User: Which surface of the target, aldehyde-activating protein, does this minibinder cover?

Target: MKTYQGSCHCGSIRFSFTSPLIDQGLRCNCSLCKRKGAIMSSFTLAPEELTIEVTGDALSTYSFGKDIAEHNFCNQCGIYTFHSTLRKPGHYRVNLGCVDDINSAQLPFEVFDGASL

Starting binder: GDEGMLDEIEAEADATADEMDELAEEDPSKSSAAARMLAALGKYERLADKLDAAEKKLGKKYKRRIRRLERRLKRFRRILRNFNRRYVAWKRKQ

The two are predicted to dock like this:
């Protein structure tokens, strides 16, 4: 188990969690995910597993269509940080590009076929 | 027929609204809270699928009824998200 620290670029949104060592990520090919270009955690984090700290009103949400997920980003620097997964109440996936100890540019990933949903 | 499809969706939306009103008042600390949210979510998703199918099949013919249903689903989605937020707040205090 390792404790990871992450943040948006400007530091206004910071988060931390503990998980097994992260050696791969997850991409989705749906309309939003293809545009955000982020490698997300392949696992979800329960509310007690993810600590989030926000300076001021920096945390904004986006949602679209009839989808219930809320996509969180920093409204100061524009960085996508994490999103909700209401199919597991209170759970989140995090943007691994925001995690300090991960070189997301070289991280292997799998693709979830969200475009077919 | 076409109006029967929307009649059925509207009836299901009425029943779902009752469950959503109950969820809006639900105490997130109760042991059944997560299960009630997930059941309400399932009903929301079924309605969303049915409304998407009706919109595709009926086109613009029933535009006002479809728009009214879309607004109801938006309210249901807000209730689900609000409950999830309250649930997260409660879990983090534990």
């Amino acid at each position: 188990m390792k404790t990871y620290q992450g943040s948006c670029h400007c530091g206004s949104i910071r988060f931390s969690f503990t998980s097994p060592l992260i050696d791969q990520g997850l991409r989705c090919n749906c309309s939003l995910c293809k545009r955000k270009g982020a490698i997300m955690s392949s696992f979800t984090l329960a509310p007690e597993e993810l600590t989030i700290e926000v300076t001021g009103d920096a945390l904004s949400t986006y949602s679209f269509g009839k989808d219930i997920a809320e996509h969180n980003f920093c409204n100061q620097c524009g960085i996508y940080t994490f999103h909700s997964t209401l199919r597991k109440p209170g759970h989140y996936r995090v943007n691994l590009g925001c995690v300090d100890d991960i070189n997301s540019a070289q991280l292997p990933f799998e693709v979830f076929d969200g475009a077919s949903l | 027929g076409d109006e029967g499809m929307l009649d059925e969706i509207e009836a299901e939306a009425d029943a779902t609204a009752d469950e959503m009103d109950e969820l809006a008042e639900e105490d997130p600390s109760k042991s059944s809270a997560a299960a009630r949210m997930l059941a309400a979510l399932g009903k929301y998703e079924r309605l969303a699928d049915k409304l998407d199918a009706a919109e595709k099949k009926l086109g613009k013919k029933y535009k006002r009824r479809i728009r009214r249903l879309e607004r109801r689903l938006k309210r249901f989605r807000r209730i689900l998200r609000n409950f999830n937020r309250r649930y997260v707040a409660w879990k983090r205090k534990q």

Reply: Mostly loops. The binder's second and third helices lie across the target's S63 to E70 stretch and its L86 to G90 loop, reaching P47 and L50 at the edge. All structures and outcomes here come from computation, and none reflects a measured affinity.

User: What does E45->D + R77->L do? Binder E45 forms a salt bridge with target R87, while R77 hydrogen-bonds to the target's G65 backbone and rests on I68.

Reply: Computed binding goes down, and no reliable pose emerges. Aspartate has less reach and leucine's side chain cannot hydrogen-bond, so either could be responsible. The starting design remains the current lead.

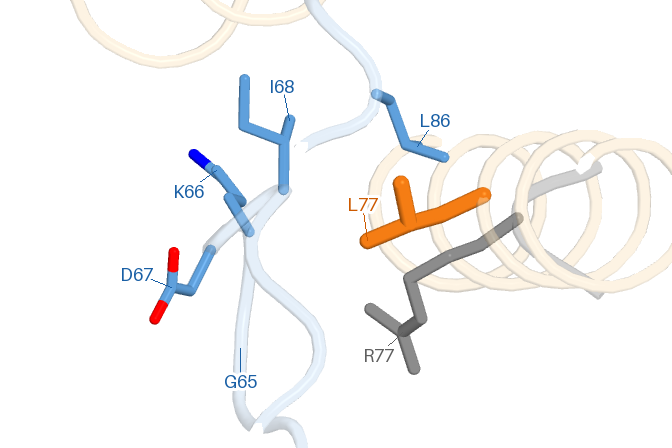
R77->L near target G65, I68 and L86, with the old side chain gray, the new one orange and target residues blue. Here and below, any dashes link polar atoms that lie close in one sampled model; a bond that most other predictions lack is treated as absent in the text.

User: And R81->H? This third-helix arginine hydrogen-bonds to target S63 and the backbone of D67, I68 and A69, and touches E70.

Reply: It is predicted to boost binding greatly, and this mutant becomes the current lead. Histidine keeps the I68 bond and E70 contact, adding a hydrogen bond to target S84 and packing against L86. A compact polar ring probably fits better between the loops. Binder E70 also gains a salt bridge to target K66.

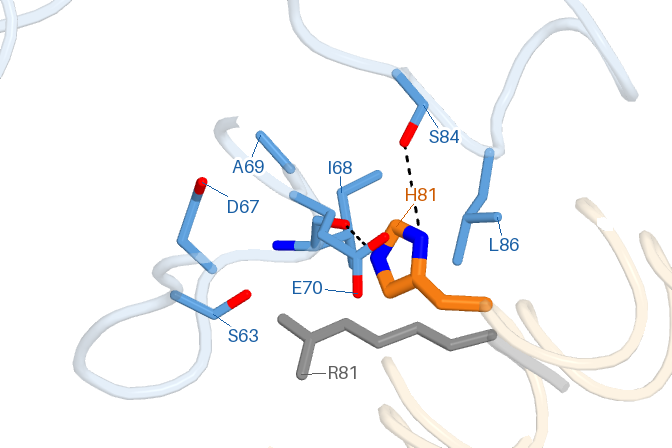
R81->H among target I68, E70, S84 and L86.

User: What about L73->D + L80->V? These leucines lie against target K66 and L86, respectively.

Reply: The mutant is far less likely to bind, by the model. D73 only grazes target G65, V80 hardly reaches L86, and binder Y44, L51 and E55 lose interactions with K66. Reduced nonpolar packing at either site may explain it.

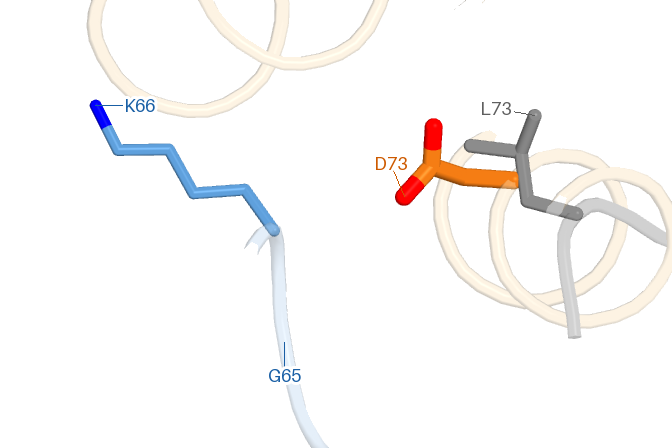
L73->D beside target G65 and K66.

User: Take R77->N + L80->V. R77 now touches target S63 and I68 and bonds to the F64, G65 and D67 backbone; L80 meets L86.

Reply: Computed binding drops sharply, with no dependable pose. Asparagine is probably too short to span that backbone, though valine may share the blame.

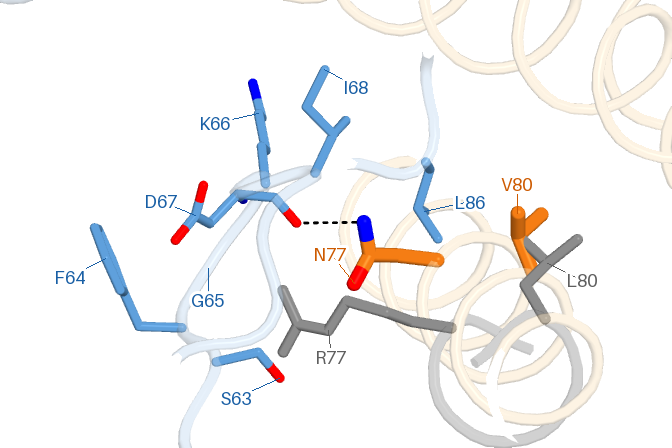
R77->N + L80->V near target S63 to I68 and L86.

User: How does H81->M fare? The histidine bonds to target S84 and the I68 backbone, and contacts E70 and L86.

Reply: It is predicted to diminish binding severely. Methionine sits against target I68, E70 and L86 but makes no hydrogen bonds, suggesting that filling the space is not enough.

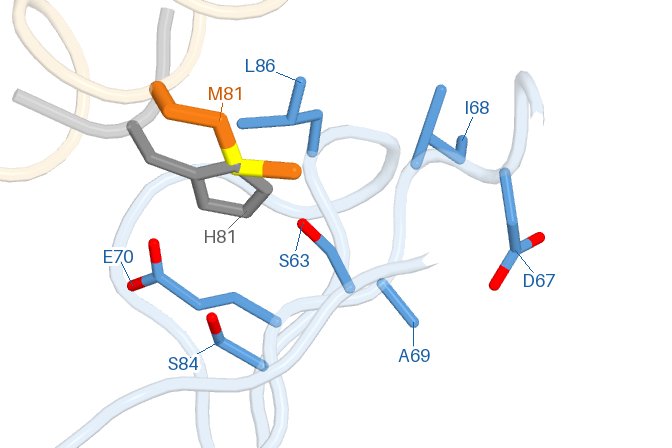
H81->M among target I68, E70, S84 and L86.

User: Consider R85->L + V88->L. R85 pairs with target E70, and V88 nestles against target P47 and G90.

Reply: By the model, this mutant is much less likely to bind, and its placement is uncertain. Losing the charge pair or crowding the proline and glycine could each contribute.

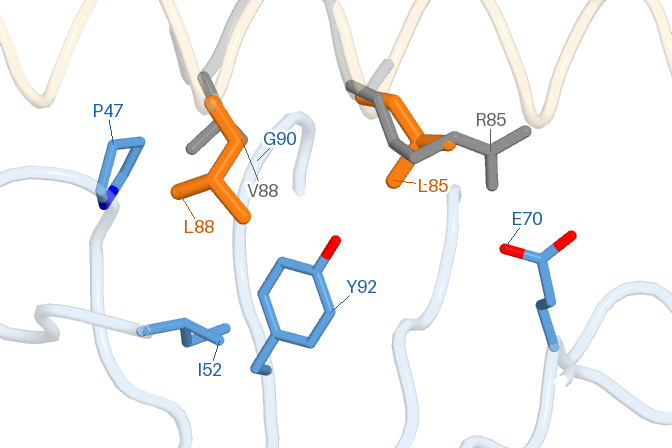
R85->L + V88->L laid onto the earlier pose, near target P47, E70 and G90.

User: What happens with L38->D? This second-helix leucine leans on target R87 and P89.

Reply: Computed binding goes down steeply. Aspartate holds no stable contact, even with R87 nearby, and binder A34 and L41 lose contacts with that loop. The site seems to need nonpolar surface more than an opposite charge.

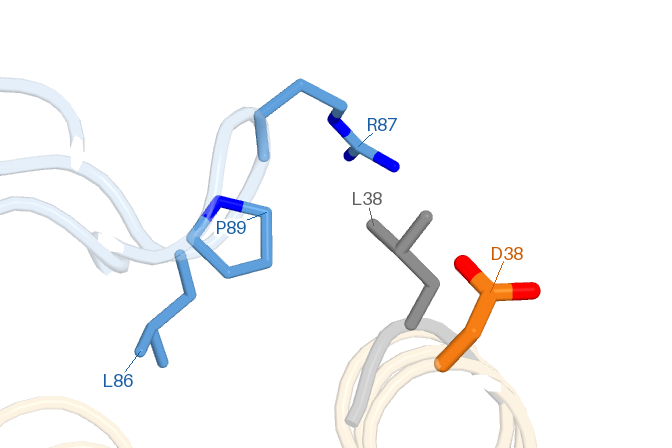
L38->D beside target L86, R87 and P89.

User: And L41->Q + L51->F? L41 touches target I68, L86 and R87, while L51 flanks target K66.

Reply: Together they are predicted to diminish binding greatly, leaving no trustworthy pose. Glutamine brings polarity to a greasy patch and phenylalanine may crowd the lysine, but the effects cannot be separated.

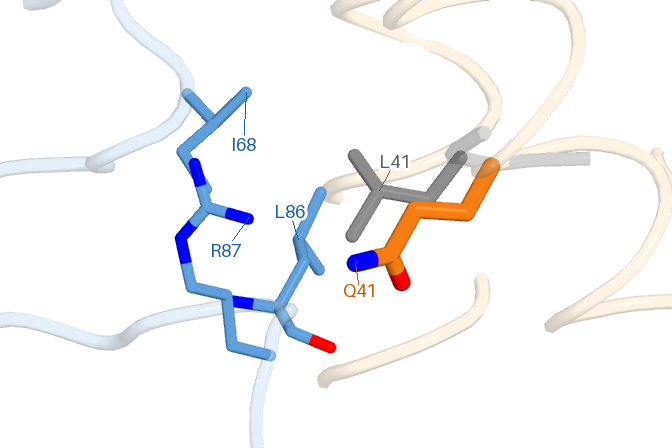
L41->Q laid onto the earlier pose, near target I68, L86 and R87.

User: What of Y44->Q + L80->W? Y44 bonds to the target's K66 backbone and packs against K66 and I68; L80 contacts L86.

Reply: The model makes this mutant far less likely to bind and cannot settle on a pose. Glutamine lacks tyrosine's flat packing face, and tryptophan may be too bulky.

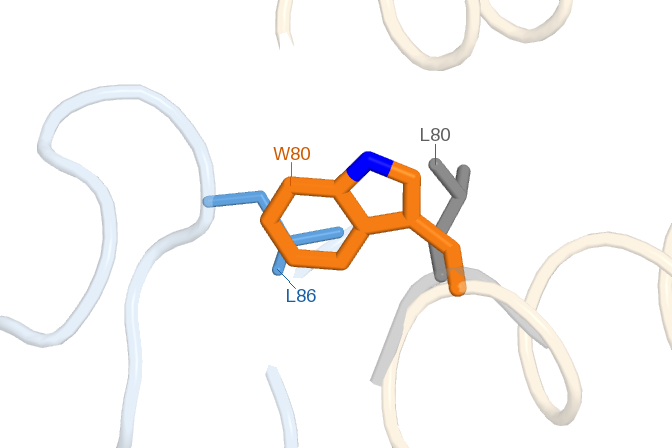
L80->W laid onto the earlier pose, beside target L86.

User: How about L41->P + E70->R? L41 sits on target I68, L86 and R87, and binder E70 pairs with target K66.

Reply: Computed binding falls a long way, without a credible pose. Proline could disrupt the second helix, and arginine could repel the lysine.

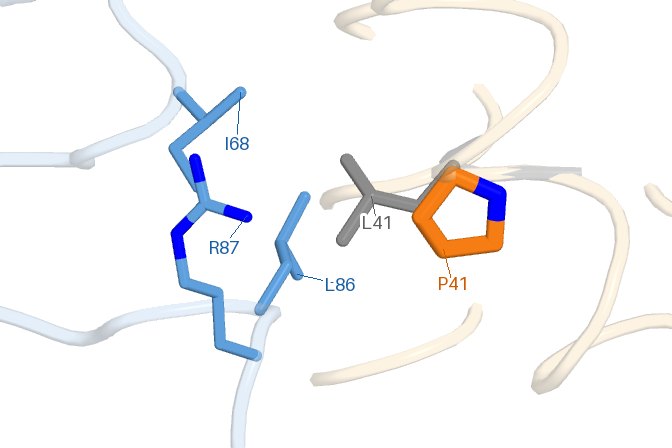
L41->P laid onto the earlier pose, near target I68, L86 and R87.

User: Take L73->V + R85->F. L73 lines target K66, and R85 makes a salt bridge with target E70.

Reply: The pair is predicted to diminish binding heavily, and no pose is convincing. Valine is shorter and less suited to helices, while phenylalanine offers the glutamate no polar partner; either might matter.

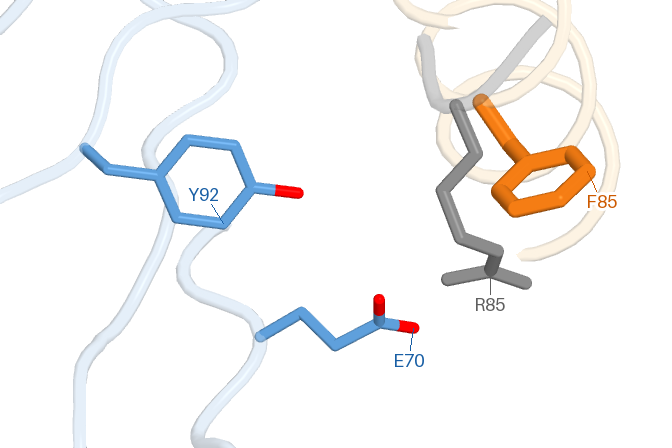
R85->F near target E70 and Y92.

User: What does L41->V + E70->D do? Again, L41 contacts target I68, L86 and R87, and binder E70 pairs with K66.

Reply: Computed binding goes up, making this mutant the current lead. V41 touches only L86, and D70 keeps the salt bridge. Both mutations shorten a side chain while preserving its character, but the contacts don't explain the gain, and neither can be credited alone.

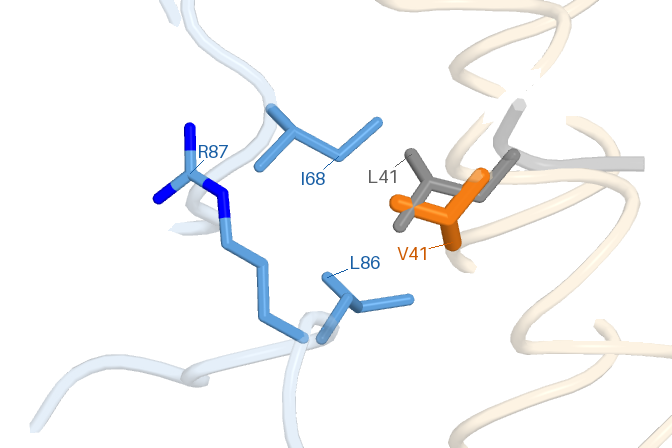
L41->V near target I68, L86 and R87.

User: And V41->L + N84->Q? Both residues touch target L86, and N84 also bonds to the target's G90 backbone.

Reply: That mutant is much less likely to bind, by the model. L41 regains target I68 and R87, and Q84 keeps the G90 bond while adding one to target S84, though binder R77 leaves I68. The longer side chains may shift the fit; extra contacts do not guarantee improvement.

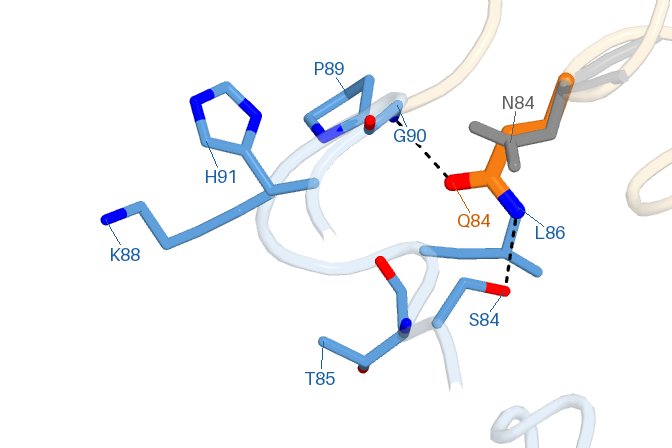
N84->Q near target S84, L86 and G90.

User: Consider D52->E + L73->E. Both residues lie against target K66, and D52 forms a salt bridge with it.

Reply: Computed binding goes down markedly. E52 keeps the bridge and binder D49 adds another, but E73 merely brushes target G65, and binder Y44 and L51 lose K66. As with aspartate at 73, charge seems a poor substitute for packing along the lysine's carbon chain, although neither mutation is seen alone.

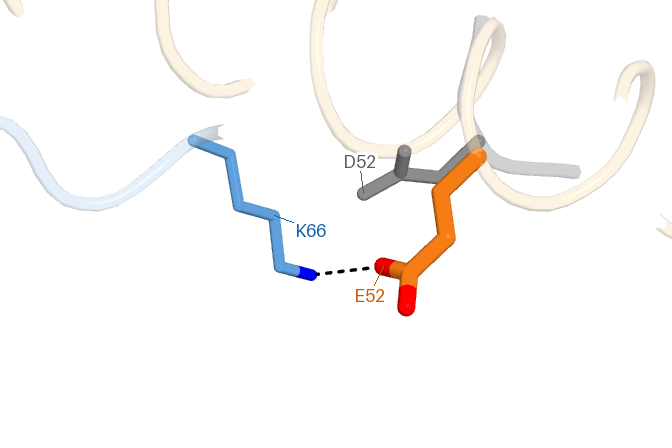
D52->E beside target K66.

User: What about H81->V? In the current lead, H81 bonds to the target's I68 backbone and touches E70 and L86.

Reply: It is predicted to diminish binding substantially. Valine retains only the E70 contact, and binder R77 loses its hold on target S63 and G65. Like methionine, it cannot supply the backbone bond, which probably helps anchor this loop.

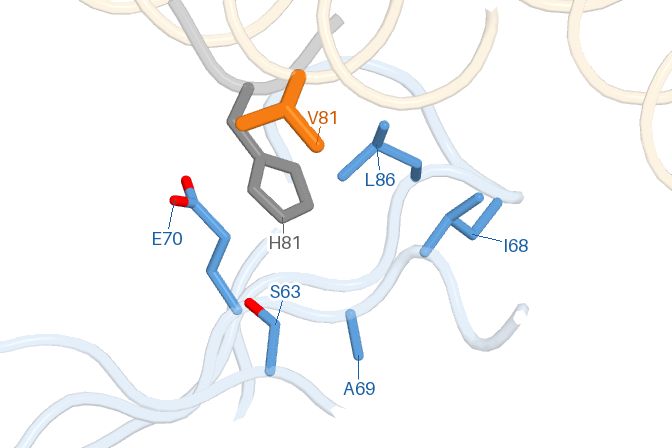
H81->V among target I68, E70 and L86.

User: And R85->H, replacing the arginine that pairs with target E70?

Reply: Computed binding is about unchanged, and the current lead stays. Histidine hydrogen-bonds to E70, so a polar partner appears sufficient without a salt bridge.

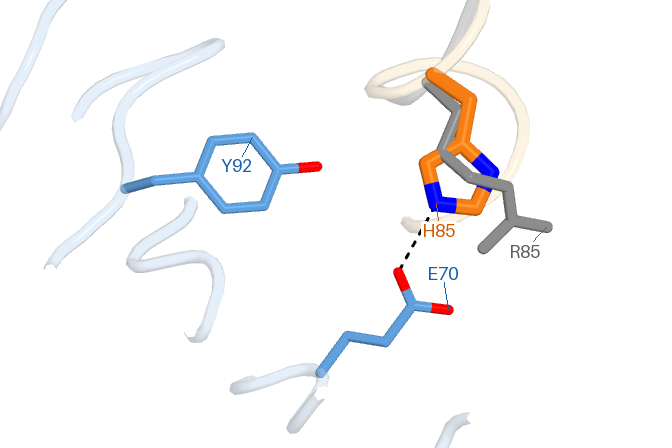
R85->H near target E70 and Y92.

User: Which design is best overall, and what does this target want?

Reply: The best carries L41->V + E70->D + R81->H. By the model, it is far more likely to bind than the starting design, and its interface is confidently predicted.

Final binder: GDEGMLDEIEAEADATADEMDELAEEDPSKSSAAARMLAAVGKYERLADKLDAAEKKLGKKYKRRIRRLDRRLKRFRRILHNFNRRYVAWKRKQ

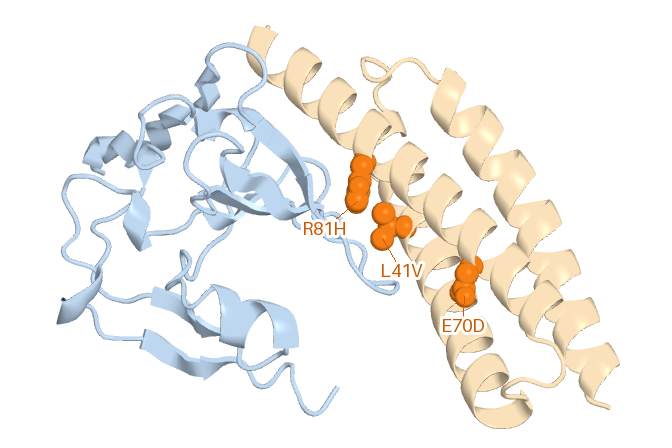
The final complex, with the target pale blue, the binder pale orange and the changed side chains as orange spheres.

The predictions favor histidine at binder position 81, bonding to the target's I68 backbone, and nonpolar L38 against target R87 and P89. Single mutations support both choices.

Paired mutations suggest the rest. Target K66 prefers binder Y44, L51 and L73 along its carbon chain, with acidic D52, E55 and D70 near its charge. Binder R77 supplies the reach to bond with that loop's backbone. Modest V41 and N84 suit target L86, as V88 suits P47 and G90, while arginine or histidine at 85 serves target E70.

The predictions argue against nonpolar residues at 81 and aspartate at 38. Less certainly, they disfavor acids at 73, shortening R77, resizing L80, proline at 41 and positive charge at binder position 70.